A review of minibinder swaps against the Lamin-B1 LTD domain

An arginine on a surface loop is the most distinctive residue of this site on the LTD domain of human Lamin-B1. Its side chain offers a binder both a positively charged tip and a long hydrocarbon stem. The rest of the site is mostly loops as well, with lysines, prolines and a short stretch of nonpolar strand.

Target sequence: VSISHSASATGNVCIEEIDVDGKFIRLKNTSEQDQPMGGWEMIRKIGDTSVSYKYTSRYVLKAGQTVTIWAANAGVTASPPTDLIWKNQNSWGTGEDVKVILKNSQGEEVAQRSTVF

Starting design, a helical minibinder of 92 residues: SLEEERKKLIKLLKKIMKKLDKQIDYFKEKKKQNKEQAPKIKKVIDNLRDLFVFVDQILQDAIYSDDLSEAYEMLEEAYKKYNFIEKLIAQL

That arginine is target R58. In the starting design, binder helix 1 meets it with D21, I24, D25 and K28, and helix 2 adds F52. Helix 2 also runs across the rest of the site, from target V60 and K62, past P80 and the strand residues L84 and I85, to K87 and N88. All structures here are predicted, and every change in binding is computed from them rather than measured. Each step makes one swap in the running best, which at first is the starting design.

1. Y26F removes the hydroxyl from a helix 1 tyrosine that has no lasting contact with the target. Predicted binding is about the same, and the starting design remains the running best. The phenylalanine does not engage the target either, which probably explains the indifference. Salt bridges appear elsewhere, from binder D46 to target K62 and from binder E70 to target K87, but they bring no net benefit.

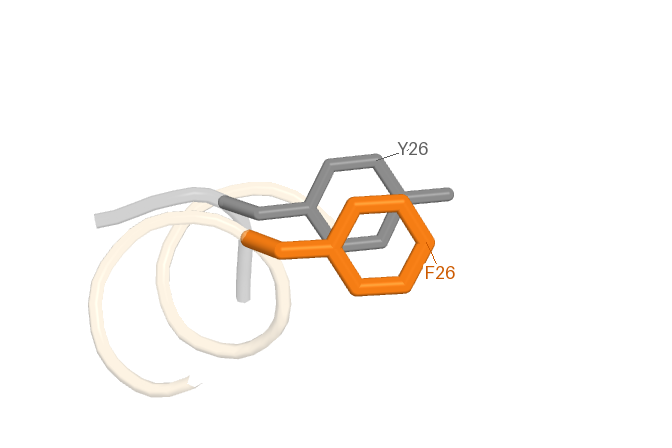
Close-up of Y26F, with the old side chain gray and the new one orange; target residues, blue in these close-ups, are too distant to be drawn here. In every panel, a dashed line is a polar contact in that particular model; the description keeps to bonds found in a majority of the models.

2. D21W puts a tryptophan in place of a helix 1 aspartate that holds target R58 through a salt bridge and a backbone hydrogen bond. The result is a large predicted loss, and the swap is dropped. The variant cannot be placed reliably on the target, so there are no new contacts to describe. A reasonable inference is that the arginine loses a charge partner and the bulky ring is hard to fit beside it, though this swap cannot separate the two effects.

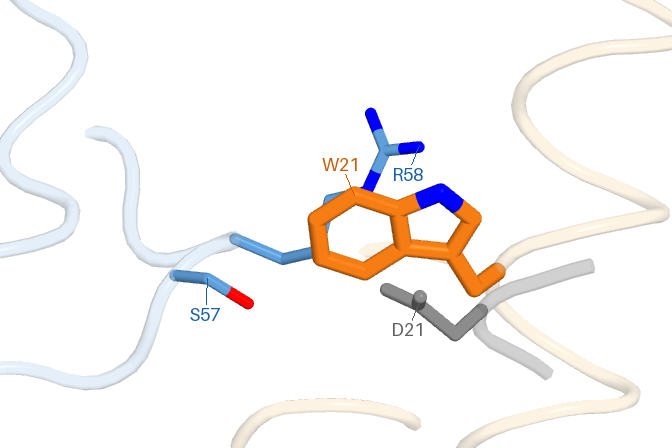
The binder swap D21W, shown with target S57 and R58.

3. K28F replaces a helix 1 lysine whose positive charge lies close to that of target R58. This brings a predicted gain, and the variant becomes the running best. F28 makes no steady contact with the target, so the benefit likely comes from ending the repulsion between like charges, just where binder D21 and D25 attract the arginine. Nothing here shows that the replacement has to be aromatic.

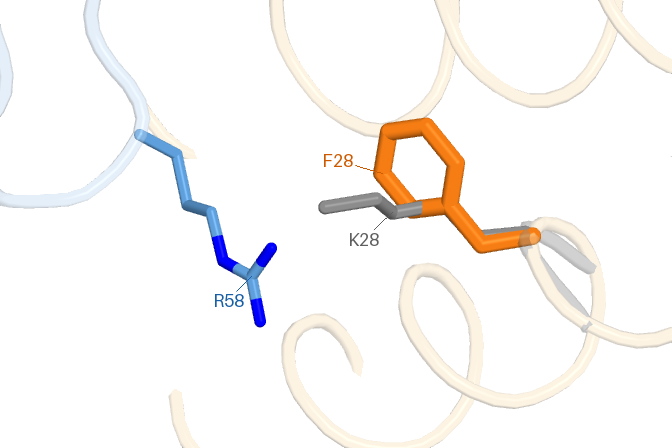
K28F on the binder, with target R58.

4. R49Q exchanges a helix 2 arginine, which rests against target V60, for a shorter, neutral glutamine. A predicted gain follows, and the running best now carries K28F/R49Q. Q49 only grazes target R58 and V60, so closer packing is an unlikely cause. Charge is more plausible: target V60 lies between R58 and K62 in the sequence, and a binder arginine in that positive neighborhood may cost more than its packing returns.

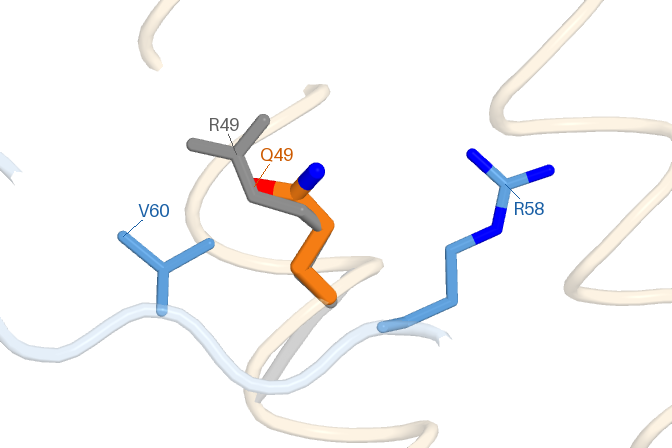
R49Q on the binder, with target R58 and V60.

5. K19F turns another helix 1 lysine into phenylalanine, this one without a stable contact on the target. Computed binding holds level, so K19 stays. F19 is also out of contact, although binder V53 picks up target L84. The comparison with step 3 suggests that removing a positive charge helps when it sits near one on the target, and does little away from the interface.

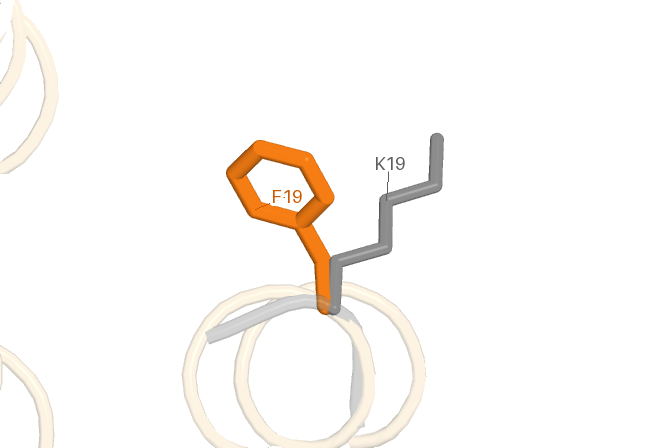
The binder swap K19F, with no target residue near enough to draw.

6. Q57Y changes a helix 2 glutamine that lies against target P80 and L84 and hydrogen-bonds to the backbone of target I85. The swap gives a predicted loss and is not kept. The tyrosine touches target A78, P80, I85 and K87, but the hydrogen bond is gone. Its neighbors lose packing too: binder F54 against target P80, and binder Q60 and D61 against target K87. The ring apparently cannot replace the amide as a partner for the strand backbone, and its bulk may also disturb how the helix sits.

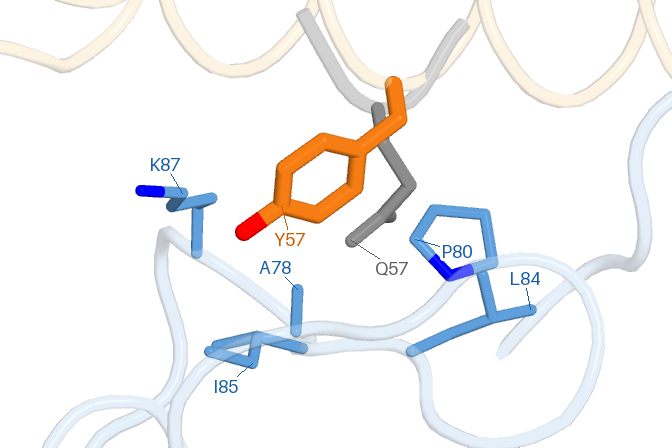
Q57Y on the binder, among target A78, P80, L84, I85 and K87.

7. K22R trades lysine for arginine at a helix 1 position that makes no regular contact with the target. There is neither a predicted gain nor a loss, and the running best stands. R22 keeps the charge and still does not engage the target, so little change is to be expected. Elsewhere, binder V53 settles against target T56 without evident benefit.

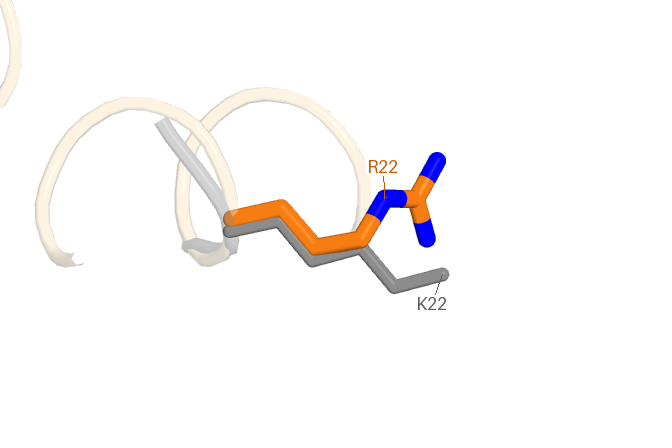
The binder swap K22R, with no target residue within drawing distance.

8. D56N neutralizes a helix 2 aspartate that sits against target T56. Predicted binding hardly moves, and the aspartate is retained. The asparagine, nearly the same shape, keeps the threonine contact, which suggests that this contact does not depend on charge. Binder Q49 gains packing with target R58, and binder Q57 with target A78 and I85, while binder D21 loses its backbone hydrogen bond to target R58. These shifts may offset one another.

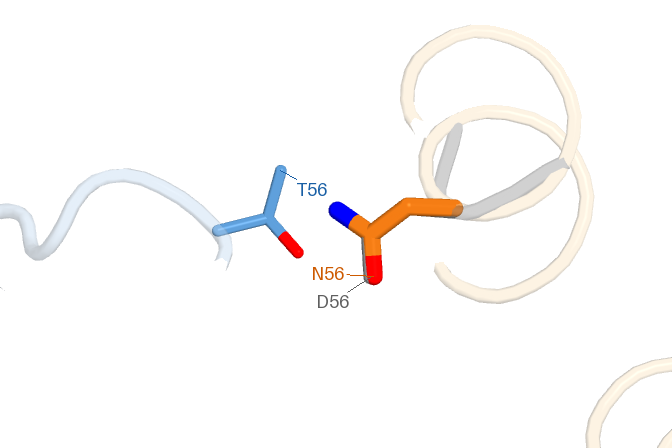
D56N on the binder, with target T56.

9. D61G strips the side chain from a helix 2 aspartate that both leans on target K87 and forms a salt bridge with it. The prediction is essentially unchanged, and the swap is left behind. Glycine only brushes the lysine, while binder V53 gains contact with target T56. Losing a salt bridge and placing glycine in a helix would ordinarily carry a cost, and the contacts do not explain why none appears.

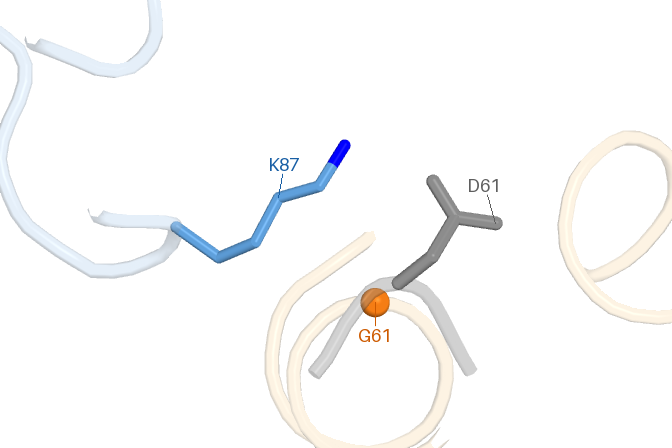
D61G on the binder, with target K87.

10. F54M substitutes a flexible methionine for the helix 2 phenylalanine that covers target P80. The two designs come out about even in predicted binding, so F54 remains. Methionine covers the same proline, which suggests that a sizable nonpolar side chain is enough there, with or without a ring. Elsewhere, binder V53 reaches target L84, and binder D50 loses its salt bridge to target K62.

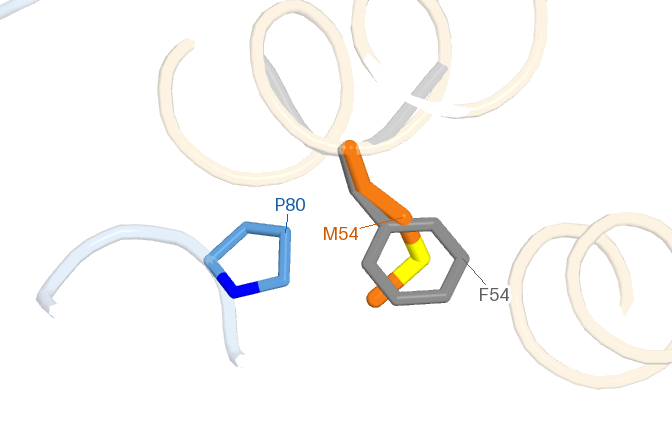
The binder swap F54M, shown with target P80.

11. E73Q removes a negative charge from helix 3, at a position with no persistent target contact. It makes no appreciable difference to modelled binding and is not carried forward. The glutamine likewise stays clear of the target, and no other contacts change. This charge is probably too far from the site's lysines and arginine to matter.

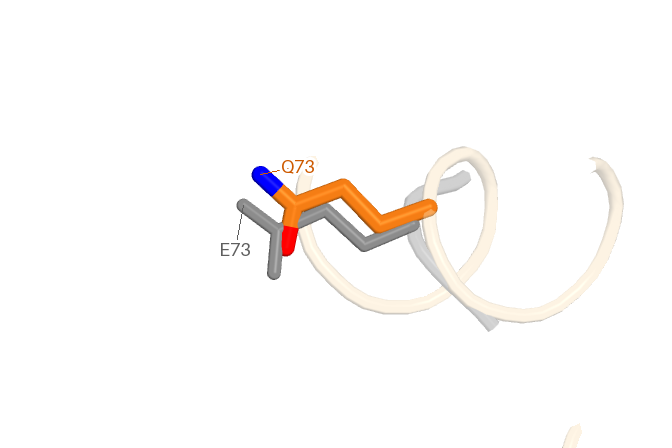
The binder swap E73Q, with no target residue close enough to appear.

12. Q57L puts leucine in place of the binder glutamine that contacts target P80 and L84 and hydrogen-bonds to the I85 backbone. The outcome is a predicted loss, and Q57 stays. Leucine keeps the P80 and L84 contacts and adds target A78, but its side chain cannot form a hydrogen bond. Around target K62, binder D46 takes over the salt bridge from D50, and the like charge of binder K42 comes close. Tyrosine and leucine both pack here, both lack the bond to I85 and both fare worse, which points to that bond as the likely common cause.

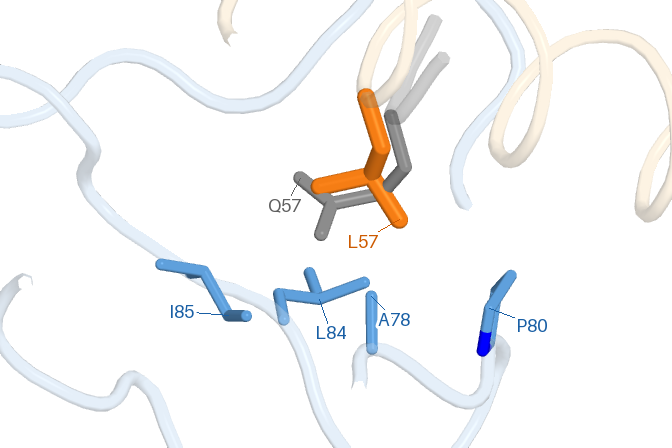
Q57L on the binder, among target A78, P80, L84 and I85.

13. Q60D places an aspartate where a helix 2 glutamine lies along target K87. Predicted binding stays flat, leaving the running best as it is. D60 still lies against the lysine and adds a hydrogen bond to its backbone, but forms no salt bridge with it. Binder Q57 gains packing with target I85, while binder D61 loses its packing with K87. The new bond may only make up for that loss, or for aspartate's weaker tendency to form a helix.

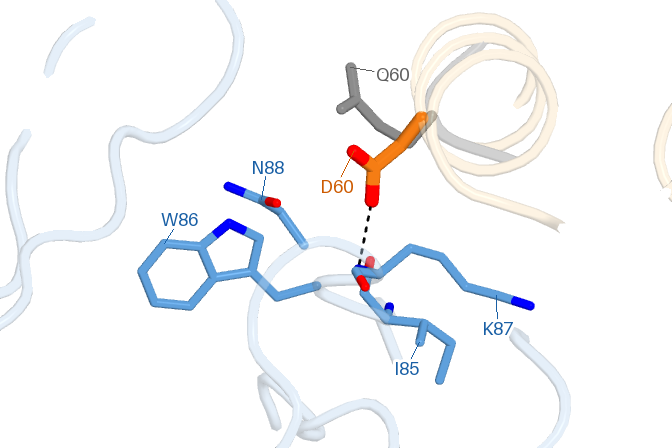
Q60D on the binder, with target I85, W86, K87 and N88.

14. F52Q replaces the helix 2 phenylalanine that presses against target R58 with a polar glutamine. The predicted loss is large, and the swap is discarded. Q52 still touches the arginine and hydrogen-bonds to target S57. Binder Q49 and V53 gain contacts with target R58 and T56 respectively, and binder D46 replaces D50 as the partner of target K62. However, binder D21 loses its backbone hydrogen bond to R58. The flat ring probably gives the arginine a broad surface to lie on and helps position its loop, a role that the added contacts do not seem to fill.

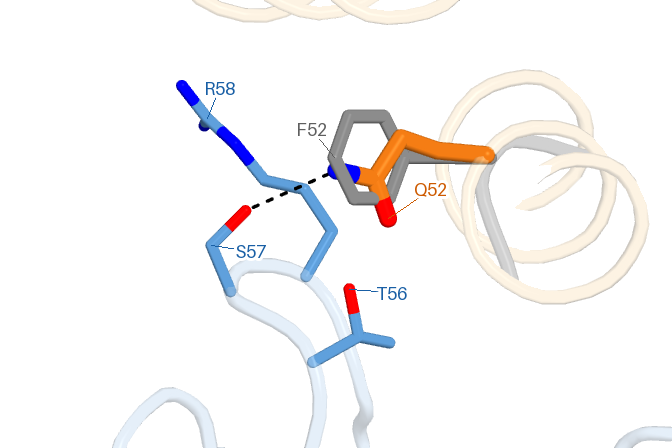
F52Q on the binder, with target T56, S57 and R58.

15. S65D adds a negative charge in the binder loop after helix 2, where serine makes only glancing contact with target K87. It yields a slight predicted gain and joins the running best. D65 forms a salt bridge with the lysine, which is the likely source of the benefit. The effect may be small because binder D61 already pairs with that lysine and now loses its packing against it. Binder Q57 also shifts, gaining contact with target A78 and I85 and leaving L84.

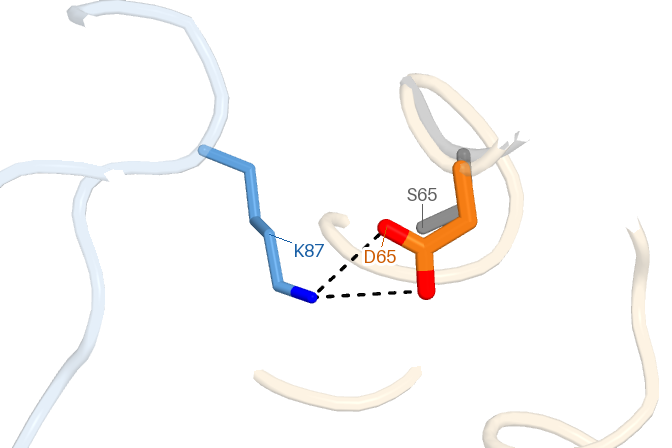
S65D on the binder, with target K87.

The best design overall is K28F/R49Q/S65D: SLEEERKKLIKLLKKIMKKLDKQIDYFFEKKKQNKEQAPKIKKVIDNLQDLFVFVDQILQDAIYDDDLSEAYEMLEEAYKKYNFIEKLIAQL

Together the swaps give a large predicted gain over the starting design, and the interface is modelled with confidence. Binder D21, I24, D25 and F52 surround target R58. Along helix 2, binder K42 pairs with target D34 and binder D50 with target K62. Binder F52 and D56 meet target T56, binder V53 lies against target Y59 and P81, and binder F54 covers target P80. Binder Q57 keeps its bond to the target I85 backbone, and binder Q60, D61, Y64 and D65 gather around target K87, with Y64 also reaching target N88.

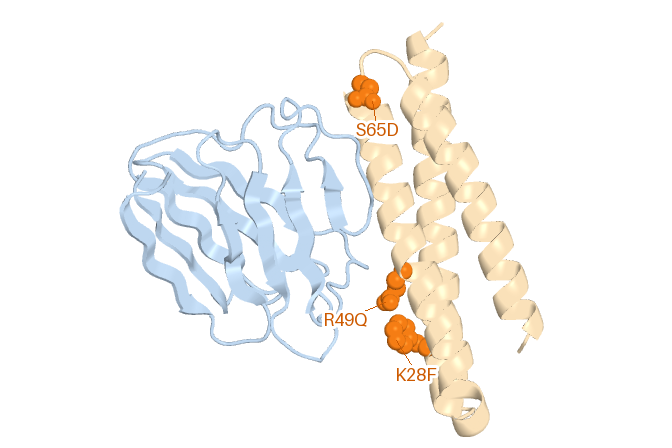
The whole final complex, with the target pale blue, the binder pale orange and the side chains that differ from the start as orange spheres.

The predictions favor a binder that gives target R58 both an acidic partner and an aromatic surface, as binder D21 and F52 do. They also favor glutamine at binder position 57, where it can hydrogen-bond to the strand backbone at target I85. Neutral side chains are preferred to positive ones at binder positions 28 and 49, and an aspartate at 65, within reach of target K87, adds a little. Binder positions 54, 56, 60 and 61 each tolerate the one replacement tried, and swaps away from the interface, at 19, 22, 26 and 73, leave predicted binding about where it was. On this computed evidence, the things to avoid are positive charge near target R58, a bulky ring in place of binder D21, a polar side chain in place of binder F52, and giving up the hydrogen bond of binder Q57 for nonpolar packing.